# Minibinder variants against ribosomal protein uS15

The target is the small ribosomal subunit protein uS15 from Bacteroidota.

Target sequence: MYLNQKGKEELFTKHGKNAKDTGSAEGQIALFTARINHLTEHLKKNRKDYNTERSLVKLVGKRRSLLDYLTKKDVLRYRAIVKELGLRK

Starting binder sequence: SEEEDEEEIDELLSKLSPEGARAVLRKVEEMRRSGELQPDFSNLGVDDPEDLDRAQEALRYIRILRLEQVWKVEDFFRRALRHIRRAVRRLEQ

Backbone model:
């Protein structure tokens, strides 16, 4: 999924708490999830694009770090964003 | 879609020798156990360069699908291994 400026603002508004929470873990997790899904679909069609594959691995790692951070800081926020994005395992 | 992903797995597996298919099986079982997101595909124990390339291609595709999973990782491996084990049995007859 490609996100323009407006789409990014909507994700941060939807998943963040307020304007000062623009770097919220929830907003970043949602953004990384959208990017991960987009890159995965691209890679299914362009299998030898190793640069993109490397970017995908980095994004997965970054999202995992944010999920780990949120689990430690506020488990209720963690549970909410995992449920909202369908990331539950 | 999941069906399209599974069809592609079967397509990639169909091009392998029995040795190549067993190498893919071993590596995917290792990936499941270790949880490693950046596994090393350079040493699969496959002698034929063309078969090695095909095994690596199959493994890279499976890794892409694995990287997409945050939820249902265990279910993903169970399904992938079912396809791989079926392919190994077919190639060994």
């Amino acid at each position: 999924m490609y996100l323009n400026q407006k789409g990014k603002e909507e994700l941060f508004t939807k998943h963040g708490k307020n304007a000062k929470d623009t770097g919220s873990a929830e907003g970043q997790i949602a953004l990384f999830t959208a990017r991960i899904n987009h890159l995965t679909e691209h890679l299914k069609k362009n299998r030898k694009d190793y640069n993109t594959e490397r970017s995908l691995v980095k994004l997965v790692g970054k999202r995992r770090s944010l999920l780990d951070y949120l689990t430690k800081k506020d488990v209720l926020r963690y549970r909410a964003i995992v449920k909202e994005l369908g990331l539950r395992k | 879609s999941e069906e399209e992903d599974e069809e592609e797995i079967d397509e990639l597996l169909s091009k392998l020798s029995p040795e190549g298919a067993r190498a893919v099986l071993r590596k995917v079982e290792e990936m499941r156990r270790s949880g490693e997101l950046q596994p090393d595909f350079s040493n699969l124990g496959v002698d034929d360069p063309e078969d090695l390339d095909r095994a690596q291609e199959a493994l890279r595709y499976i890794r892409i699908l694995r990287l997409e999973q945050v939820w249902k990782v265990e279910d993903f491996f169970r399904r992938a291994l079912r396809h791989i084990r079926r392919a190994v049995r077919r190639l060994e007859q």

All structures and binding outcomes here are computed, not measured.

## Helices 1 and 3 opposite target Lys44 and Arg47

Design 1 edits the starting binder, the first parent, changing glutamate 68 to aspartate in helix 3. Glu68 rests against target Thr40 and forms a salt bridge with target Lys44, while lying near the like-charged target Glu41. Under this edit, predicted affinity for the target goes down. No reliable bound arrangement emerges. Aspartate holds its charge closer to the backbone and is a poorer helix former, and either property could be unwelcome here.

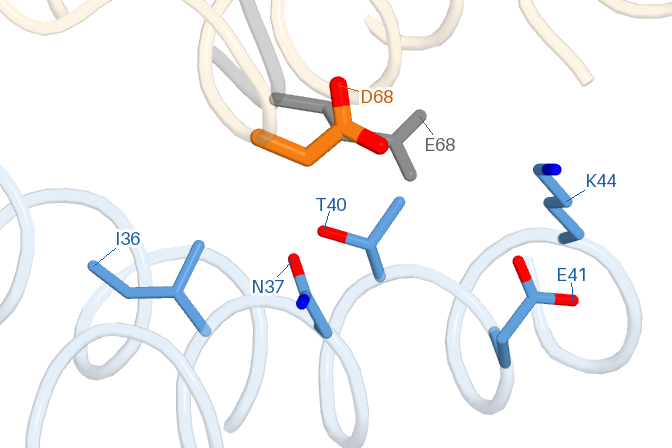
Binder glutamate 68 (gray) to aspartate (orange), with target Ile36, Asn37, Thr40, Glu41 and Lys44 in blue. Throughout, dashed lines are the polar contacts of just the one model drawn; a bond that most other predictions lack is treated as absent in the text.

Design 2 changes leucine 65 to arginine, also in helix 3, where the leucine only grazes target Lys44. The modelled interface after this edit is less stable than the parent's. The binder cannot be placed with confidence, but a positive charge next to a target lysine is a plausible source of repulsion.

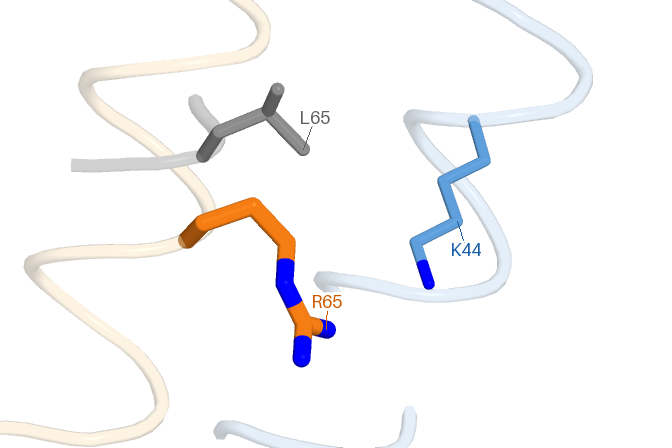
Binder leucine 65 to arginine, with target Lys44.

Design 3 changes glutamate 8 to tryptophan in helix 1. Glu8 lies against target Arg47 and pairs with its charge. In the prediction, this edit seems to hurt binding. Where the tryptophan would sit is uncertain. An indole ring can stack on arginine, but that possibility apparently does not make up for a lost salt bridge.

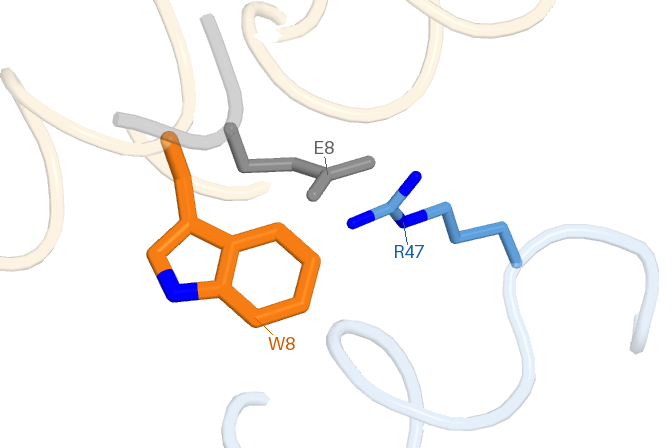
Binder glutamate 8 to tryptophan, with target Arg47.

Design 4 changes tyrosine 61 to aspartate in helix 3, where the tyrosine leans on target Lys44 and Arg47. Relative to the parent, the variant is predicted to reduce binding. It yields no dependable model of the complex. Although an acid looks like a natural partner for these basic residues, their long side chains also offer packing surface, which a ring probably covers much better.

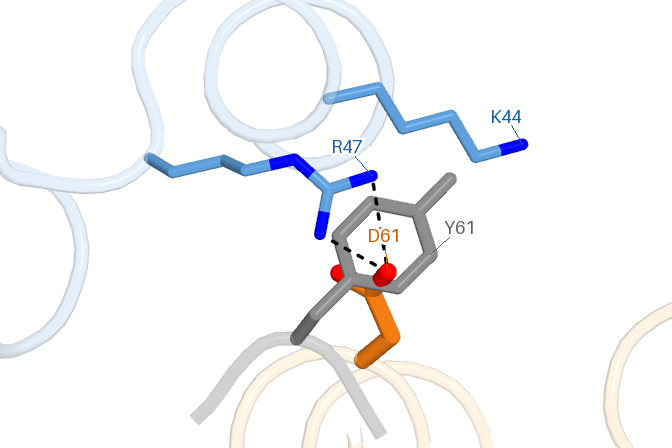
Binder tyrosine 61 to aspartate, with target Lys44 and Arg47.

Design 5 changes aspartate 5 to tyrosine in helix 1. Asp5 makes a salt bridge with target Lys44. Relative to the parent, the edit weakens the computed association. The docking is too uncertain to read contacts from, though losing the charge pair is the simplest explanation. The starting binder remains the parent.

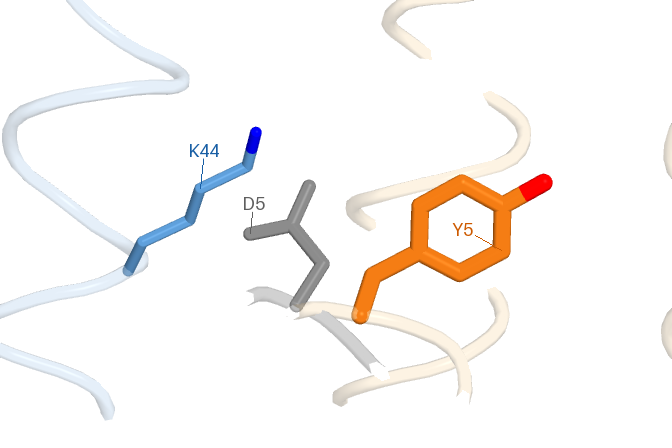
Binder aspartate 5 to tyrosine, with target Lys44.

Design 6 changes glutamate 57 to aspartate in helix 3. Glu57 has no consistent contact with the target. With this edit, predicted binding improves greatly. Asp57 settles against target Arg47 and forms a salt bridge with it. Elsewhere, binder Ile64 gains contact with target Lys44 and binder Trp71 makes a backbone hydrogen bond with target Lys89, while binder Glu8 stops packing against target Arg47. Since the charge is unchanged, the gain likely comes from geometry, with the shorter side chain holding its carboxylate where the arginine can meet it. This design becomes the parent.

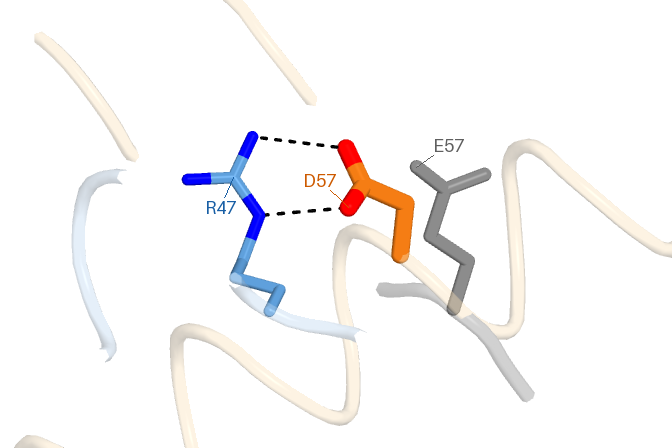
Binder glutamate 57 to aspartate, with target Arg47.

## The binder's loops and position 57

Design 7 changes lysine 72 to glycine in the loop after helix 3. Lys72 lies against target Lys89, and their backbones share a hydrogen bond. Under this edit, predicted affinity holds steady. Gly72 gives up the packing but keeps the hydrogen bond, suggesting that the main chain matters more here than the side chain. The edit is not carried forward.

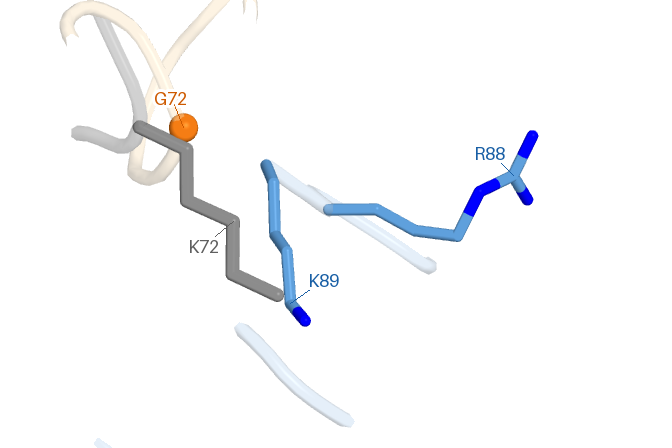
Binder lysine 72 to glycine, with target Arg88 and Lys89.

Design 8 changes aspartate 57 to glutamine, replacing the residue that touches and charge-pairs with target Arg47. The modelled interface after this edit is far less stable. No trustworthy placement of the binder results. Glutamine is neutral and about as long as the original glutamate, so it probably lacks both the charge and the fit that suit this site.

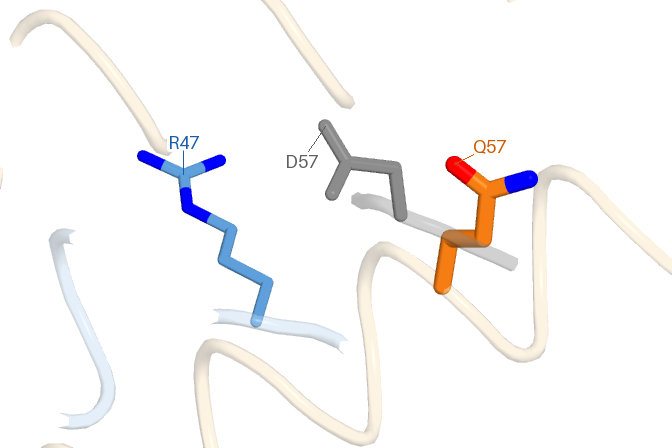
Binder aspartate 57 to glutamine, with target Arg47.

Design 9 changes lysine 72 to alanine, again at the loop residue that meets target Lys89 through packing and a backbone hydrogen bond. This edit seems not to matter for predicted binding. Ala72 preserves both interactions, so the lysine's length and charge appear dispensable. The parent stays as it is.

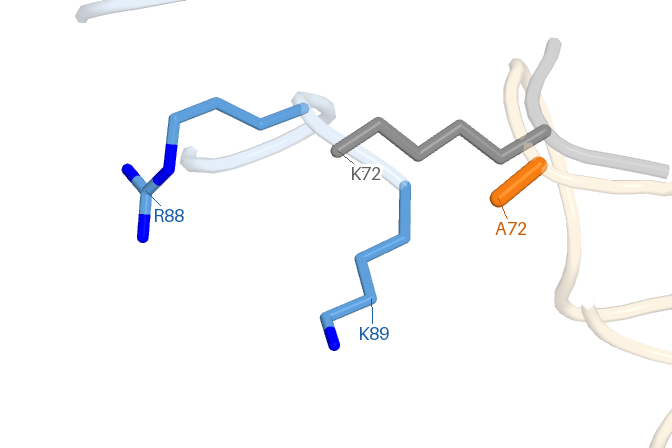
Binder lysine 72 to alanine, with target Arg88 and Lys89.

Design 10 changes leucine 37 to arginine in an earlier loop, where the leucine just brushes target Val57. The variant does essentially nothing to computed binding. Arg37 ends up near target Arg64, a like charge. A flexible side chain at the rim of an interface may stay solvated enough to soften such repulsion. The parent keeps Leu37.

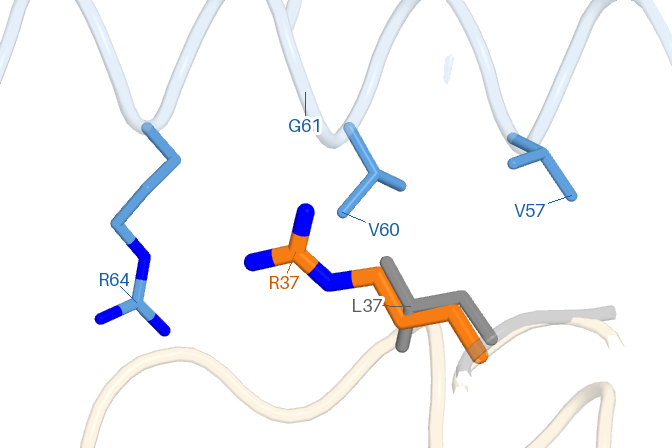
Binder leucine 37 to arginine, with target Val57, Val60, Gly61 and Arg64.

## Along target Thr40, Lys44 and Arg47

Design 11 changes glutamate 68 to alanine. In the parent, Glu68 still contacts target Thr40, bridges to target Lys44 and sits close to target Glu41. Relative to the parent, the edit strengthens the predicted association. Ala68 stays against target Thr40, without the salt bridge or the like-charge pairing. Binder Leu67 now touches target Glu53, and binder Arg60 touches target Lys48 despite their shared charge. The salt bridge from binder Asp53 to target Lys48 is lost, as are the contacts that binder Ile64 and Trp71 gained in design 6.

Set beside the aspartate result, this suggests that an acid near target Glu41 costs more than it returns, and that a small, neutral, helix-favoring residue fits better. This design, carrying Asp57 and Ala68, becomes the parent.

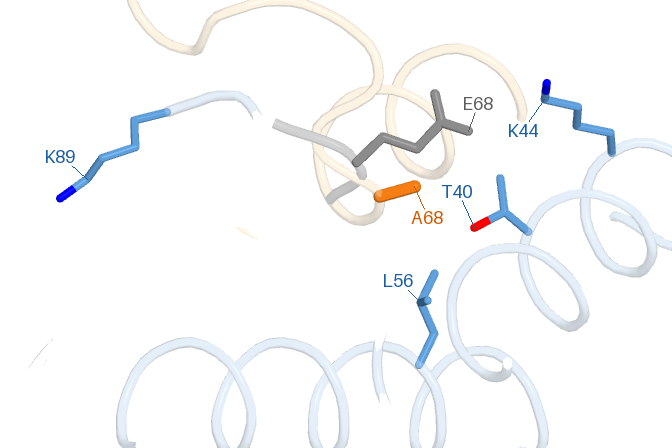
Binder glutamate 68 to alanine, with target Thr40, Lys44, Leu56 and Lys89.

Design 12 changes aspartate 57 to tyrosine. In this parent, Asp57 forms a salt bridge with target Arg47. With the edit, predicted binding weakens sharply. Tyr57 does lie against the arginine, but binder Ile64 loses its contact there and binder Arg60 leaves target Lys48. Packing alone seems a poor substitute for a short, well-placed acid.

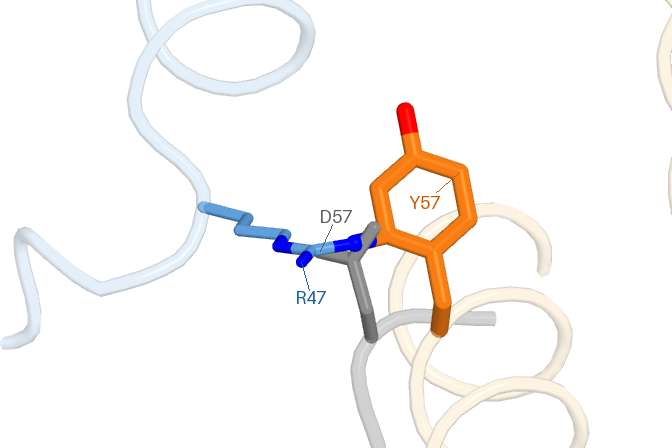
Binder aspartate 57 to tyrosine, with target Arg47.

Design 13 changes aspartate 5 to tryptophan, at the helix 1 residue that bridges to target Lys44. Under this edit, computed affinity goes down. Trp5 finds no lasting contact with the target, and binder Ala68 comes away from target Thr40. Binder Asp53 regains its salt bridge to target Lys48, and binder Trp71 and Lys72 touch target Leu87 and Lys89, respectively. These gains apparently fail to offset the missing charge pair, in keeping with the tyrosine result at this position.

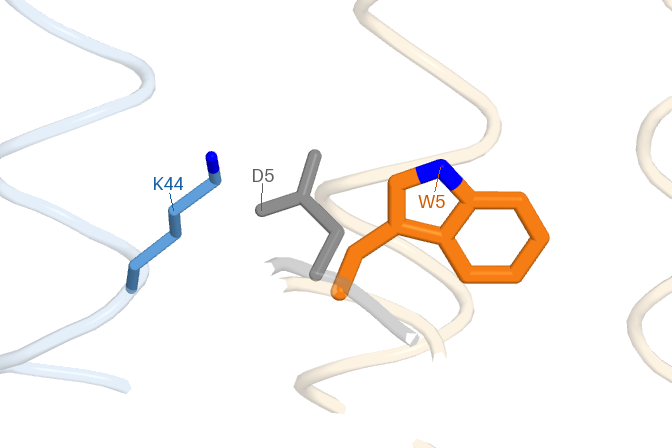
Binder aspartate 5 to tryptophan, with target Lys44.

Design 14 changes aspartate 5 to lysine, starting from the same salt bridge with target Lys44. The interface after this edit is predicted to be much less stable. Lys5 makes only glancing contact with the target lysine. Reversing the charge probably turns an attraction into a repulsion, which would explain a larger penalty than the neutral aromatics incur.

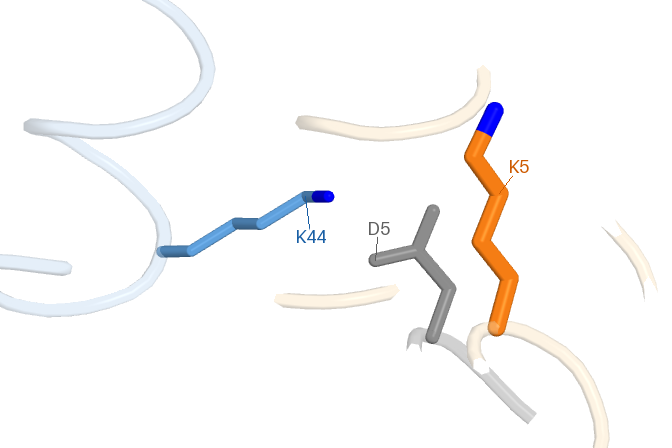
Binder aspartate 5 to lysine, with target Lys44.

Design 15 changes aspartate 5 to arginine, once more replacing the acidic partner of target Lys44. This edit seems to hurt predicted binding severely. Arg5 hardly engages that lysine. Arginine has more ways to hydrogen bond than lysine, yet they fare alike, pointing to their shared positive charge as the likely cause. The parent retains Asp5.

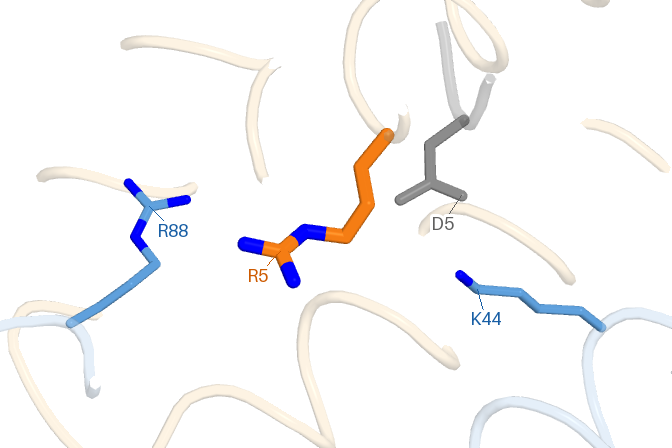
Binder aspartate 5 to arginine, with target Lys44 and Arg88.

## The target's C-terminal tail

Design 16 changes lysine 72 to glycine, this time in the parent that carries Ala68. Here Lys72 rests against target Arg88. Relative to the parent, the variant is predicted to improve binding. Gly72 only skims target Arg88 and Lys89, but binder Glu74 in helix 4 now lies against target Lys89 and shares a backbone hydrogen bond with it.

Glycine may let the loop adjust so that helix 4 meets the tail, and it removes a positive charge beside a target arginine. The same edit is neutral in design 7, where the lysine sits against target Lys89 instead, so its value appears to depend on how the loop is already arranged. This design becomes the parent.

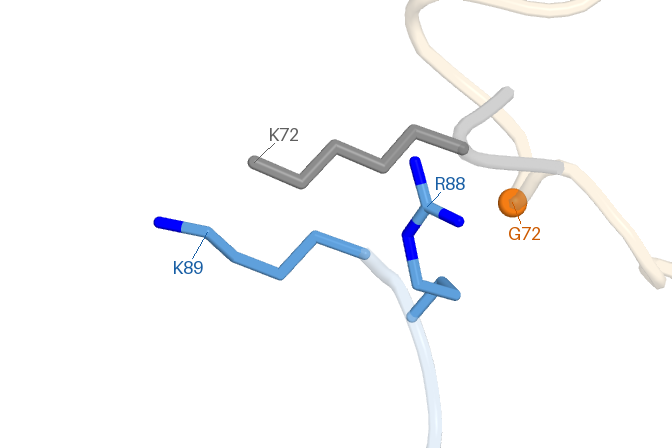
Binder lysine 72 to glycine, with target Arg88 and Lys89.

## Helix 3 opposite target Glu53 and Leu43

Design 17 changes arginine 63 to asparagine. Binder Arg63 runs alongside target Glu53 and forms a salt bridge with it. Relative to the parent, the edit greatly weakens the modelled association. Asn63 scarcely reaches the glutamate, and the salt bridges from binder Glu2 to target Arg88 and binder Glu8 to target Arg47 also disappear. Binder Leu37, Asp53 and Asp57 pick up contacts with target Val57, Lys48 and Arg47, respectively, evidently without compensating. This acidic spot on the target probably needs both the reach and the charge of arginine.

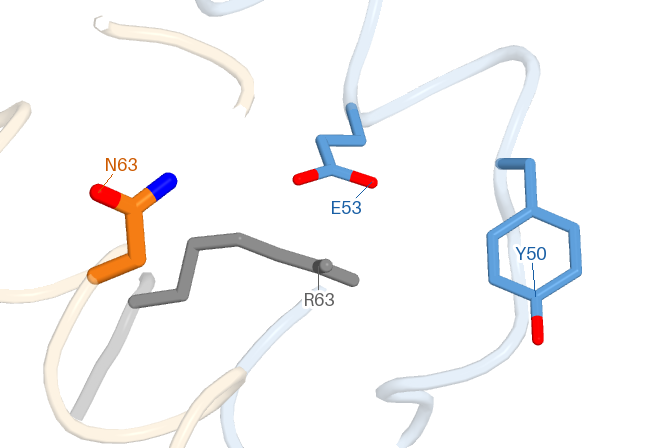
Binder arginine 63 to asparagine, with target Tyr50 and Glu53.

Design 18 changes isoleucine 64 to threonine. Ile64 nestles against target Leu43 and Arg47. With this edit, predicted binding weakens. Thr64 still touches target Leu43 and now meets target Thr40, but no longer packs against target Arg47. Threonine keeps the branched shape while being smaller and more polar, so it likely covers this nonpolar patch less well. The edit is not kept.

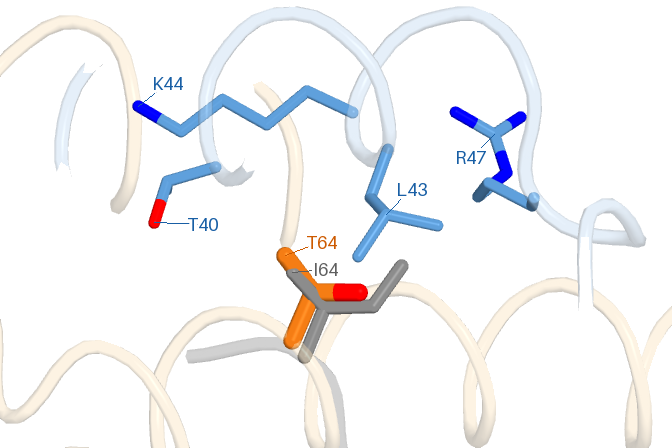
Binder isoleucine 64 to threonine, with target Thr40, Leu43, Lys44 and Arg47.

## The whole interface

The best design overall is design 16, which is predicted to bind far better than the start and has a confidently modelled interface. It combines glutamate 57 to aspartate, glutamate 68 to alanine and lysine 72 to glycine.

Final binder sequence: SEEEDEEEIDELLSKLSPEGARAVLRKVEEMRRSGELQPDFSNLGVDDPEDLDRAQDALRYIRILRLAQVWGVEDFFRRALRHIRRAVRRLEQ

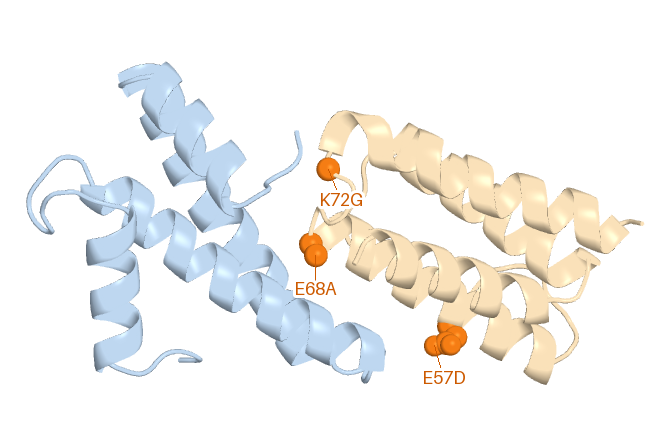
The final complex, with the target in pale blue, the binder in pale orange and the side chains that differ from the start as orange spheres.

The predictions favor a binder that meets target Lys44 and Arg47 with well-placed acids: Asp5 for the lysine, and Glu8 and Asp57 for the arginine. Length seems to matter along with charge, since aspartate at binder position 57 does far better than glutamate, glutamine or tyrosine. Opposite target Glu53 the preference reverses, toward a long, basic side chain at binder position 63.

Among these charge pairs, the predictions favor packing from helix 3, with an aromatic ring at position 61, a substantial hydrophobic side chain at 64 and a small neutral one at 68. The target's tail is held partly through its backbone, by hydrogen bonds from binder Val73 and Glu74 to target Lys89, and glycine at binder position 72 is favored once Ala68 is present. Binder position 37 tolerates either leucine or arginine.

The predictions argue against positive charge near target Lys44, at binder positions 5 and 65, and against aromatics in place of the acids at 5, 8 and 57. They also disfavor an acid at 61 or 68 and the smaller polar residues tried at 63 and 64. A nearby basic residue on this target is not reason enough to add an acid, because some of the positions facing it appear better served by packing.